# Fitting a minibinder to an exposed β-sheet

How does a small helical protein grip a β-sheet where greasy side chains lie among charges and backbone groups that water already satisfies? It must cover the hydrocarbon while replacing the hydrogen bonds it interrupts. Our target, a secretion system C-terminal sorting domain-containing protein from Chitinophagaceae, poses this problem.

Target sequence: MMALNVITTRPNPFISSLTLEITTSEDQPGVVRMADPTGKIISLFLWKLKKGINISNINNLNKLSQGMYMLDVMDERGHILCSTKVVK

Starting binder, 90 residues: NEEDEDYDIDNEVLDSMPKSIQRWTKRIIRAMNVAGSPRYKKSKKELEKEFKSIIKLAKKLIKEVEKEGDFESAESLKIILRFVELYVAQ

Co-folded model of the target and the binder:
Amino acid sequence: MMALNVITTRPNPFISSLTLEITTSEDQPGVVRMADPTGKIISLFLWKLKKGINISNINNLNKLSQGMYMLDVMDERGHILCSTKVVK
Amino acid sequence: NEEDEDYDIDNEVLDSMPKSIQRWTKRIIRAMNVAGSPRYKKSKKELEKEFKSIIKLAKKLIKEVEKEGDFESAESLKIILRFVELYVAQ
């Protein structure tokens, strides 16, 4: 049986900000990591996710280079719960 | 200062935490990026020392926020600390 954790983002492509929407099947901590195309971590934070839909924003992204960025949501042991790619 | 822009990404979740935790998180990001850099690696000894310092600071911050009654921040710090400890052990 597959646990359903989903991350979506908007807008894509993004310019200066991203809205993250994480849907989870249970209350759980999520370690959120955003990385640039070279793998450099540009944001890392803990989000205590509630069952259902969780929405938050990442801002001040104007100065990021164009390219594909990776967003990972991990558990506290580093296992990937969900991930997505976003384009600037 | 243009180099600091990569570390000034704002997010609403982190912004709701005490400033000391925000600064500590930025230090983690810098250390992980240094550890992952193929070109300008610090010595393994220097990097281990930096991560030990980061872990020590986290334990101090946990005690401080617990004394203030901010148990939500303390639990968040404990979770992030465990994540960092496992990251360092690999």
């Amino acid at each position: 049986m597959m646990a359903l954790n989903v991350i979506t983002t908007r807008p894509n492509p993004f310019i200066s900000s991203l809205t993250l929407e994480i849907t989870t099947s249970e209350d759980q901590p999520g370690v959120v990591r955003m990385a640039d195309p070279t793998g450099k971590i540009i944001s890392l934070f803990l989000w205590k996710l509630k069952k259902g839909i969780n929405i938050s924003n990442i801002n001040n992204l104007n100065k990021l280079s164009q390219g594909m960025y990776m967003l990972d949501v991990m558990d506290e042991r580093g296992h990937i719960l969900c991930s997505t790619k976003v384009v600037k | 200062n243009e180099e600091d822009e990569d570390y000034d990404i704002d997010n609403e979740v982190l912004d709701s935490m005490p400033k000391s935790i925000q600064r500590w998180t930025k230090r983690i990001i810098r250390a992980m990026n240094v550890a992952g850099s193929p070109r300008y690696k610090k010595s393994k000894k220097e990097l281990e020392k930096e991560f030990k310092s980061i872990i020590k600071l986290a334990k101090k911050l946990i005690k401080e926020v617990e004394k203030e009654g901010d148990f939500e921040s303390a639990e968040s710090l404990k979770i992030i600390l465990r994540f960092v400890e496992l990251y360092v052990a690999q």

All structures and outcomes here are computed predictions, untested by experiment. Each design is compared with the baseline, the best design so far, and its substitutions carry forward only if it improves on that baseline. Residues belong to the binder unless identified as the target's.

## Ile29→Trp and Ser76→Gln

What do larger side chains in helices 2 and 4 bring? Predicted affinity is much lower. Trp29 meets target Ile41, Ser43 and Leu44, as isoleucine does, while Gln76 trades serine's hydrogen bond to target Lys48 for contact with target Leu46. Glu72 also loses its backbone bond to that lysine. Either the indole's bulk or the lost bonds could be responsible.

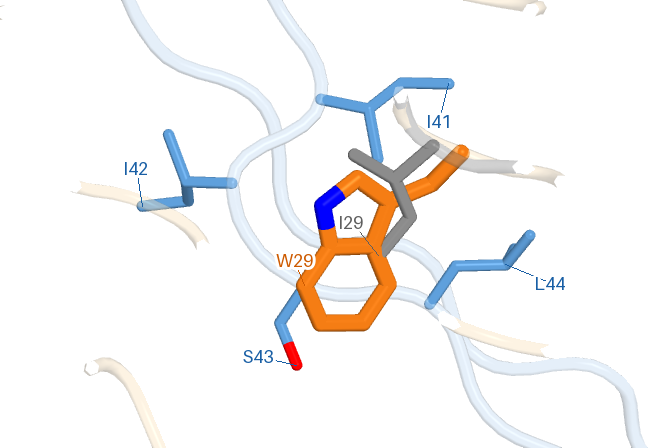
Ile29→Trp beside target Ile41, Ser43 and Leu44, with the old side chain gray, the new one orange and target residues blue. These views use one predicted model apiece and draw its polar contacts as dashes; only those that persist from model to model count as bonds in the text.

## Asp10→Gly, Ile29→Leu and Glu72→Tyr

What if the N-terminal loop changes along with helices 2 and 4? Predicted affinity decreases sharply. In the baseline, Asp10 pairs its backbone with target Asn59, and Glu72 forms a salt bridge with target Lys48. Glycine may loosen the loop, but the complex is too uncertain to read new contacts or assign blame.

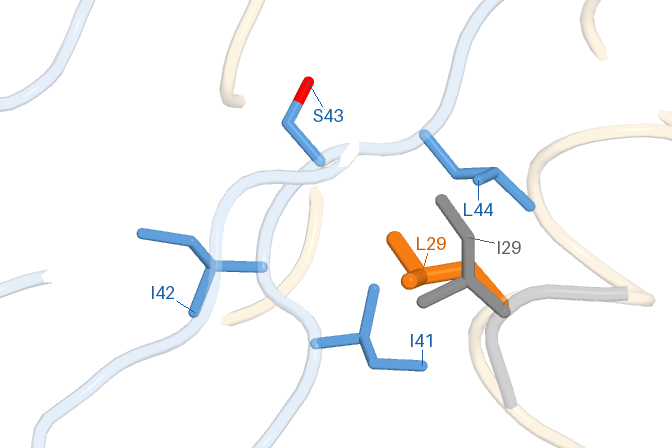
Ile29→Leu with target Ile41 through Leu44.

## Glu12→Asp

Does the length of this helix 1 acid matter? Shortening it is predicted to be harmless. Asp12 makes less contact with target Asn57, yet keeps the backbone pairing and a further hydrogen bond, which apparently suffice.

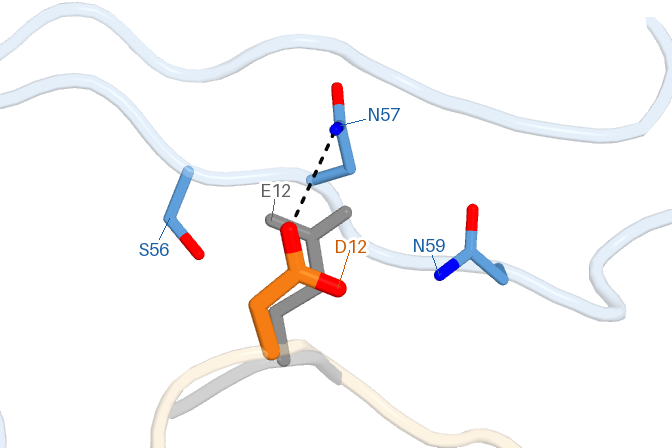
Glu12→Asp near target Ser56, Asn57 and Asn59.

## Asn11→Phe, Val13→Leu and Ser76→Asn

How does more hydrocarbon around the start of helix 1 fare, with an amide in helix 4? Predicted affinity hardly moves. Phe11 extends its reach to target Ser56 and Asn57, whereas Leu13 keeps target Trp47 but loses target Phe45. Asn76 preserves the hydrogen bond to target Lys48. Gains and losses may cancel.

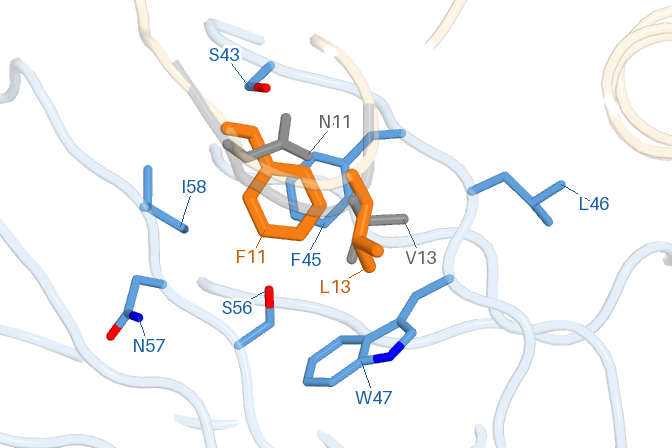
Asn11→Phe and Val13→Leu with target Phe45, Trp47 and Ser56 through Ile58.

## Ile80→Leu

Can moving one methyl branch in helix 4 make a difference? Predicted affinity increases, and this design becomes the baseline. Leu80 rests against target Val31 in place of target Leu46, and Tyr7 picks up target Leu64. Leucine suits helices better than β-branched isoleucine does, which may matter more than the change of partner.

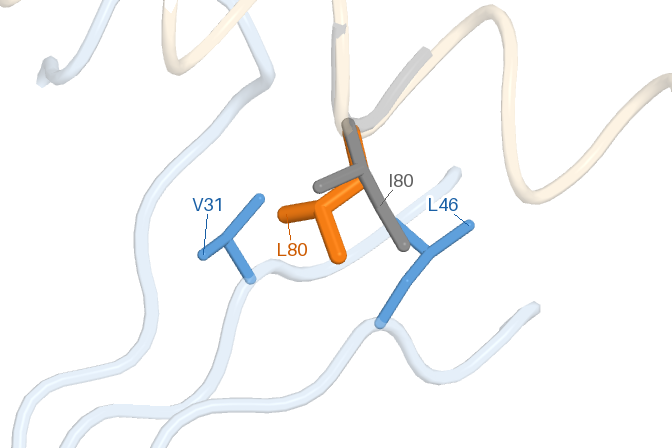
Ile80→Leu with target Val31 and Leu46.

## Val13→Met, Leu80→Ala and Phe83→His

What happens when a helix 1 side chain grows and two in helix 4 shrink? The combination is predicted to be very harmful. Met13 loses target Phe45, and Ala80 touches target Leu46 instead of target Val31. His83 keeps most of phenylalanine's neighbours and bonds to the backbone of target Asp75. That bond probably cannot repay the loss of hydrophobic bulk, though no substitution is isolated.

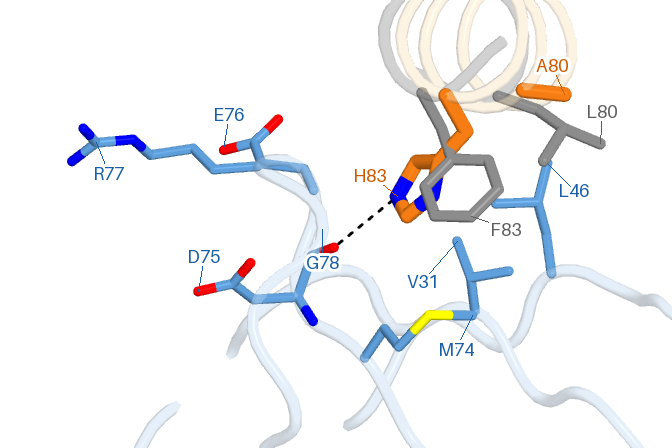
Phe83→His and Leu80→Ala among target Val31, Leu46, Met74 and Asp75.

## Asn11→Met, Asn33→Val and Phe83→Leu

Can nonpolar chains stand in for two amides and a ring? Predicted affinity is far lower, and no reliable binding arrangement emerges. In the baseline, Asn11 lies against target Phe45, Asn33 in helix 2 bonds to the backbone of target Ile41, and Phe83 covers target Val31 and Met74. Losing that bond or that ring could each contribute.

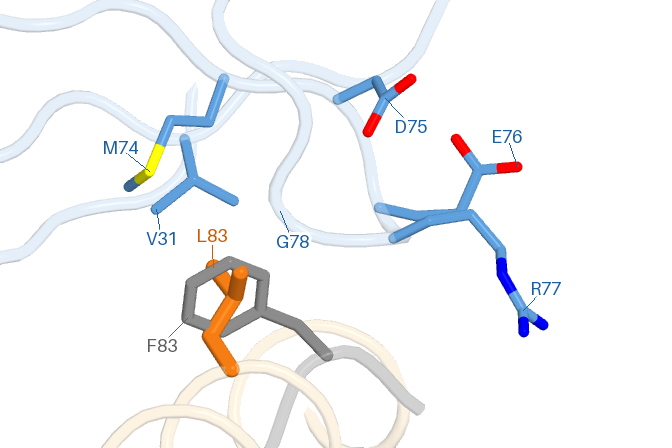
Phe83→Leu with target Val31 and Met74 through Gly78.

## Asp10→Thr, Ile28→Met and Phe83→Val

How does valine serve at position 83, alongside loop and helix 2 substitutions? Predicted affinity decreases. Thr10 retains the backbone pairing with target Asn59 and Met28 reaches target Leu44, but Val83 only grazes target Val31 and Glu76. The missing ring seems the likeliest cause, although Ser76 also releases target Lys48.

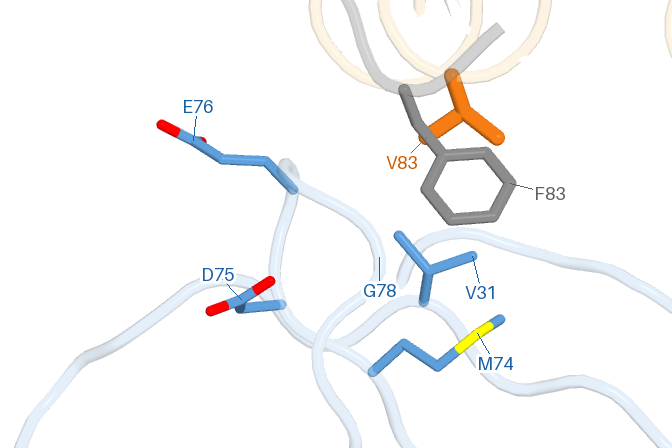
Phe83→Val with target Val31, Met74 and Glu76.

## Glu12→Tyr and Arg82→Asp

What follows from a ring in helix 1 and a charge reversal in helix 4? The pair is predicted to be harmful. Tyr12 gives up the hydrogen bonds to target Asn57, and Asp82 scarcely reaches target Glu76, against which arginine rests. The reversal removes a positive charge near target Arg77 but puts an acid near an acid, perhaps a poor exchange.

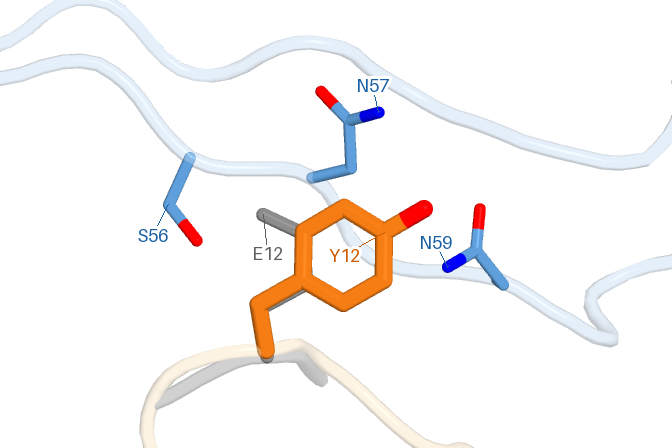
Glu12→Tyr near target Ser56, Asn57 and Asn59.

## Glu75→Trp and Phe83→Trp

Is there room for two tryptophans on helix 4? Predicted affinity stays about level. Trp83 still covers target Val31 and Met74 and adds target Leu44. Trp75 spreads over target Pro29 and Leu46 but forfeits a salt bridge to target Lys48, so lost polar contacts may offset the extra burial.

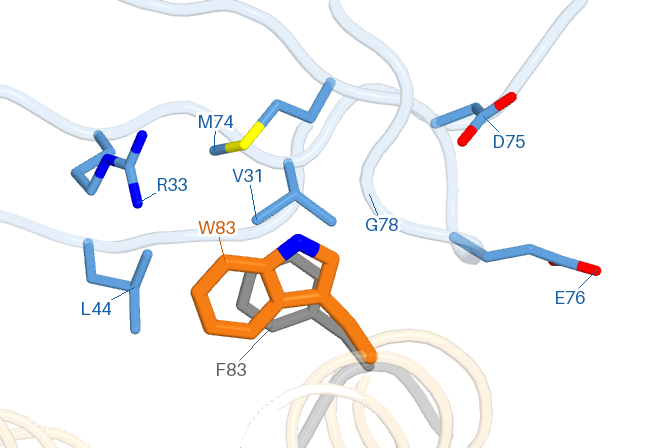
Phe83→Trp among target Val31, Leu44, Met74 and Glu76.

## Ile9→Asn

Does this loop position need to be hydrophobic? The substitution is predicted to be harmless. Ile9 nestles among target Ile42, Leu61 and Leu64, whereas Asn9 merely brushes target Asn60. The contacts do not explain why this costs so little.

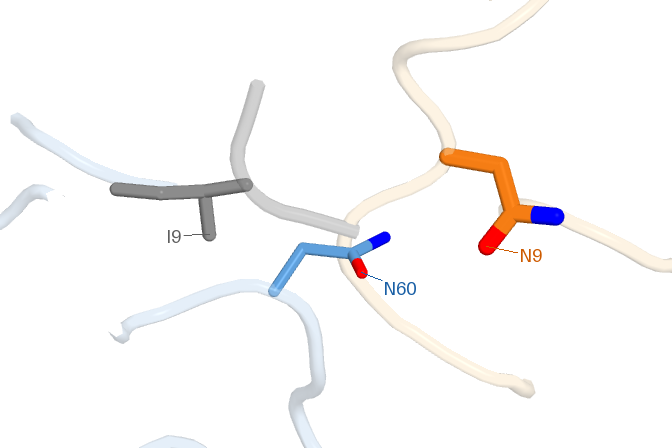
Ile9→Asn near target Asn60, with the old binder laid onto the new pose.

## Ile29→Val, Asn33→Leu and Glu72→Asp

What comes of reshaping helix 2 while shortening a helix 4 acid? Predicted affinity decreases steeply. Val29 loses target Ile41 and Leu44, and leucine cannot replace Asn33's hydrogen bond to the backbone of target Ile41. Asp72 keeps its backbone bond to target Lys48 and adds a salt bridge, so suspicion falls on helix 2.

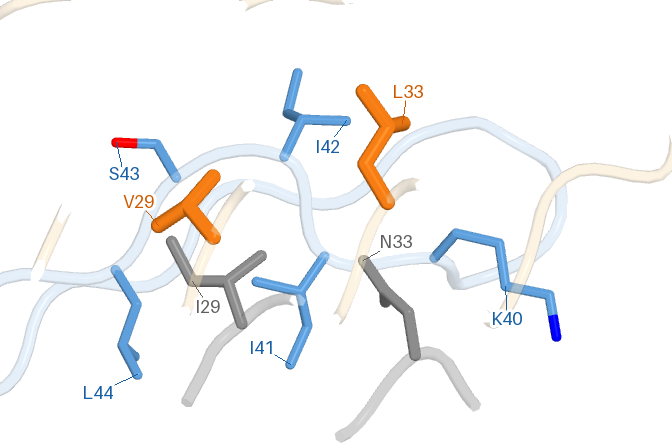
Ile29→Val and Asn33→Leu along target Lys40 through Leu44.

## Val13→Glu and Tyr40→Pro

How about a new charge in helix 1 and a proline in the loop after helix 2? Predicted affinity is higher, and both join the baseline. Glu13 keeps valine's contacts with target Phe45 and Trp47 and adds a hydrogen bond to target Ser56, a plausible use of both its methylenes and its polar tip. Position 40 has no lasting target contact before or after, though proline might help by stiffening the loop.

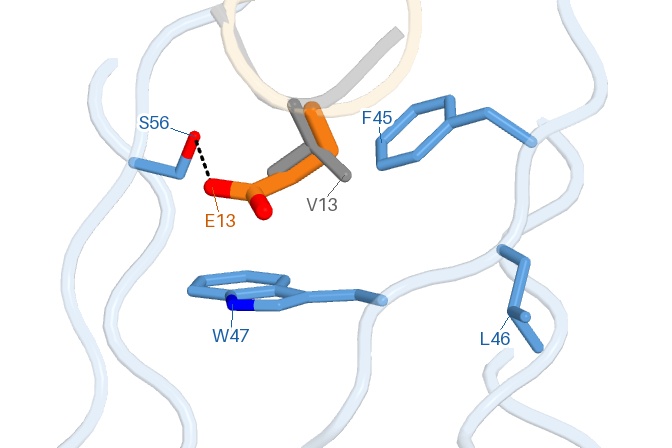
Val13→Glu with target Phe45, Trp47 and Ser56.

## Glu72→Asp

What does this shorter helix 4 acid do alone? Predicted affinity is essentially unchanged. The backbone hydrogen bond to target Lys48 persists, supporting the inference that the helix 2 substitutions cause the earlier drop.

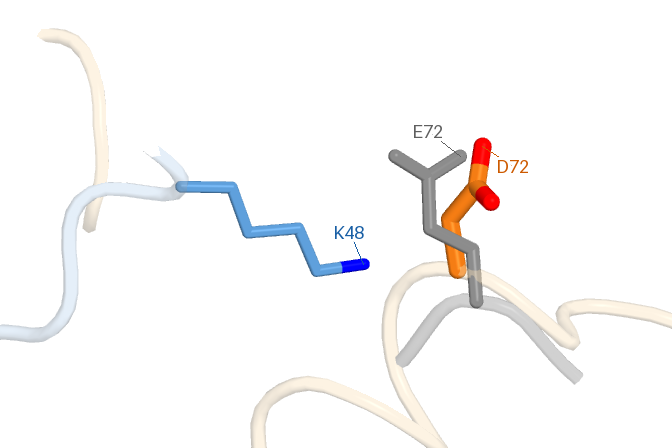
Glu72→Asp beside target Lys48.

## Glu12→Asp, Leu14→Phe and Glu72→Asp

And if two shortened acids accompany a new ring in helix 1? The set is predicted to be harmless. Phe14 settles against target Phe45, which leucine hardly reaches, while Asp12 loses the hydrogen bonds to target Ser56 and Asn57. Asp72 holds its bond as before, so the other two may balance.

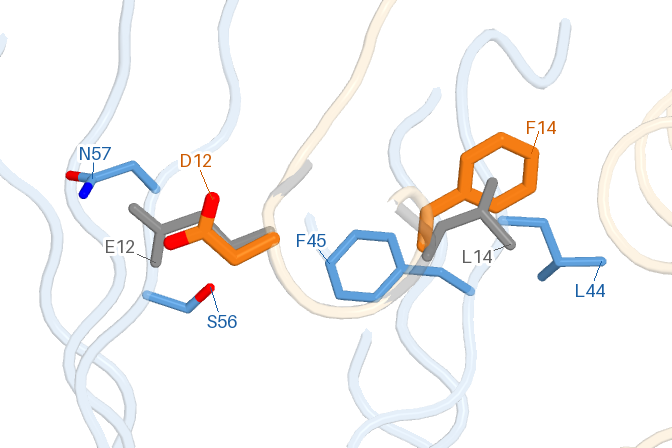
Glu12→Asp and Leu14→Phe with target Phe45, Ser56 and Asn57.

## Leu14→Phe, Ile28→Val and Val65→Phe

How does the same ring fare with substitutions in helices 2 and 3? Together they are predicted to be helpful, and all three enter the baseline. Phe14 again meets target Phe45, and Asn11 gains a hydrogen bond to target Ser56, though Glu12 loses its backbone pairing with target Asn57. Val28, like isoleucine, only skims target Leu44, and position 65 makes no persistent target contact. Aromatic packing is a reasonable explanation, but Phe14 is never tested alone.

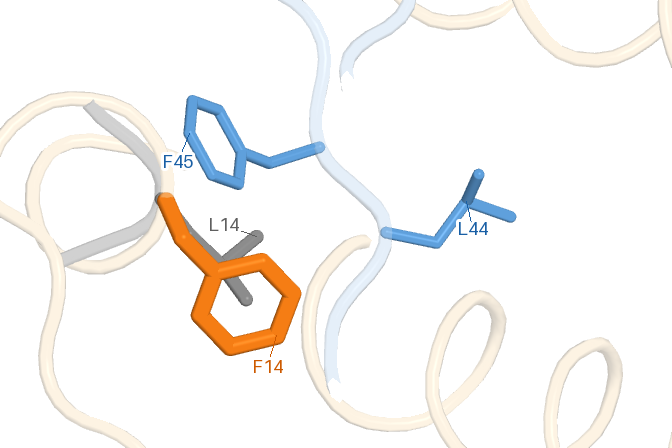
Leu14→Phe beside target Leu44 and Phe45.

## Glu72→Lys

Does reversing this helix 4 charge matter? Predicted affinity holds steady. In this baseline Glu72 makes only glancing contact with target Lys48, as does Lys72, so there is probably little attraction to lose.

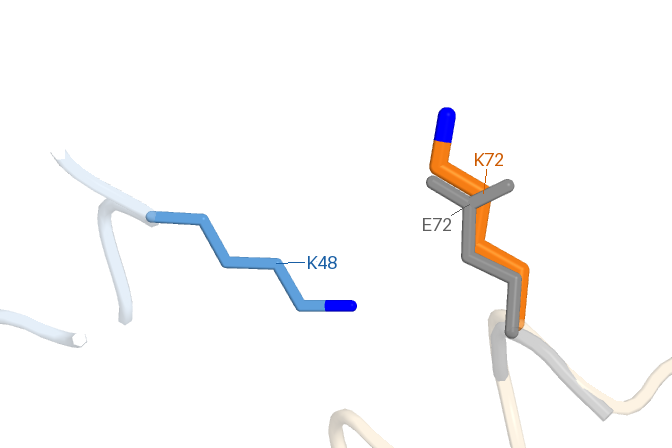
Glu72→Lys beside target Lys48.

## Ile29→Glu

Can helix 2 accept an acid in place of isoleucine? Predicted affinity is about the same. Glu29 stays against target Ile41 but leaves target Ser43 and Leu44. Those contacts appear dispensable here, hinting that Asn33→Leu is the costlier of the earlier helix 2 pair.

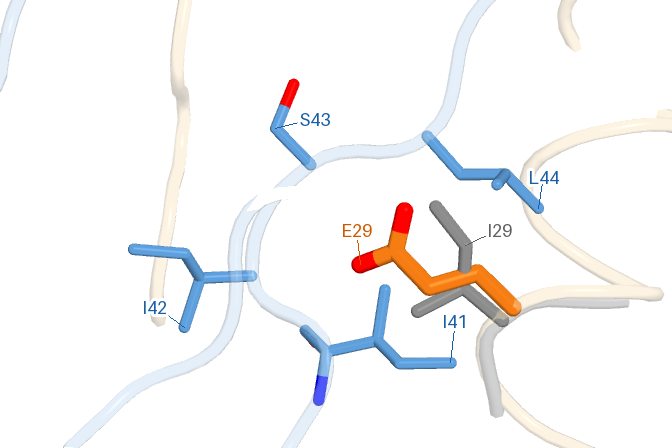
Ile29→Glu with target Ile41 through Leu44.

## What this target wants from a binder

The best design carries Val13→Glu, Leu14→Phe, Ile28→Val, Tyr40→Pro, Val65→Phe and Ile80→Leu. Its predicted affinity is far higher than the start's, and its interface is modelled with confidence.

Final sequence: NEEDEDYDIDNEEFDSMPKSIQRWTKRVIRAMNVAGSPRPKKSKKELEKEFKSIIKLAKKLIKEFEKEGDFESAESLKILLRFVELYVAQ

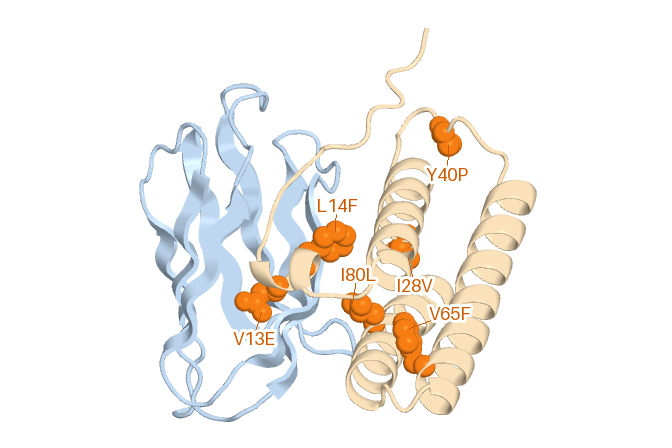
The whole final complex, with the target pale blue, the binder pale orange and side chains that differ from the start as orange spheres.

On helix 4, the predictions favor a hydrophobic face: Ile79 and Leu80 over target Leu46, and a large aromatic at position 83 over target Val31 and Met74. Leucine at 80 is the only gain traced to a single substitution. On helix 1 they favor Glu13 and Phe14 against the target's aromatic patch, though each arrives with other substitutions.

Around this packing, the favored designs keep polar anchors: the backbone of position 10 with target Asn59, an acid at 12 near target Asn57, Asn33 with the backbone of target Ile41, a small polar side chain at 76 near target Lys48, and Arg82 beside target Glu76. Positions 9, 29 and 72 tolerate the polar replacements tested singly.

The predictions disfavor designs that shrink Phe83, make Asn33 hydrophobic, or combine Trp29 with Gln76 or Tyr12 with Asp82. The same holds for Gly10 with Leu29 and Tyr72. Each of these warnings rests on grouped substitutions, and those that recur point to keeping a large ring at 83 and an amide at 33.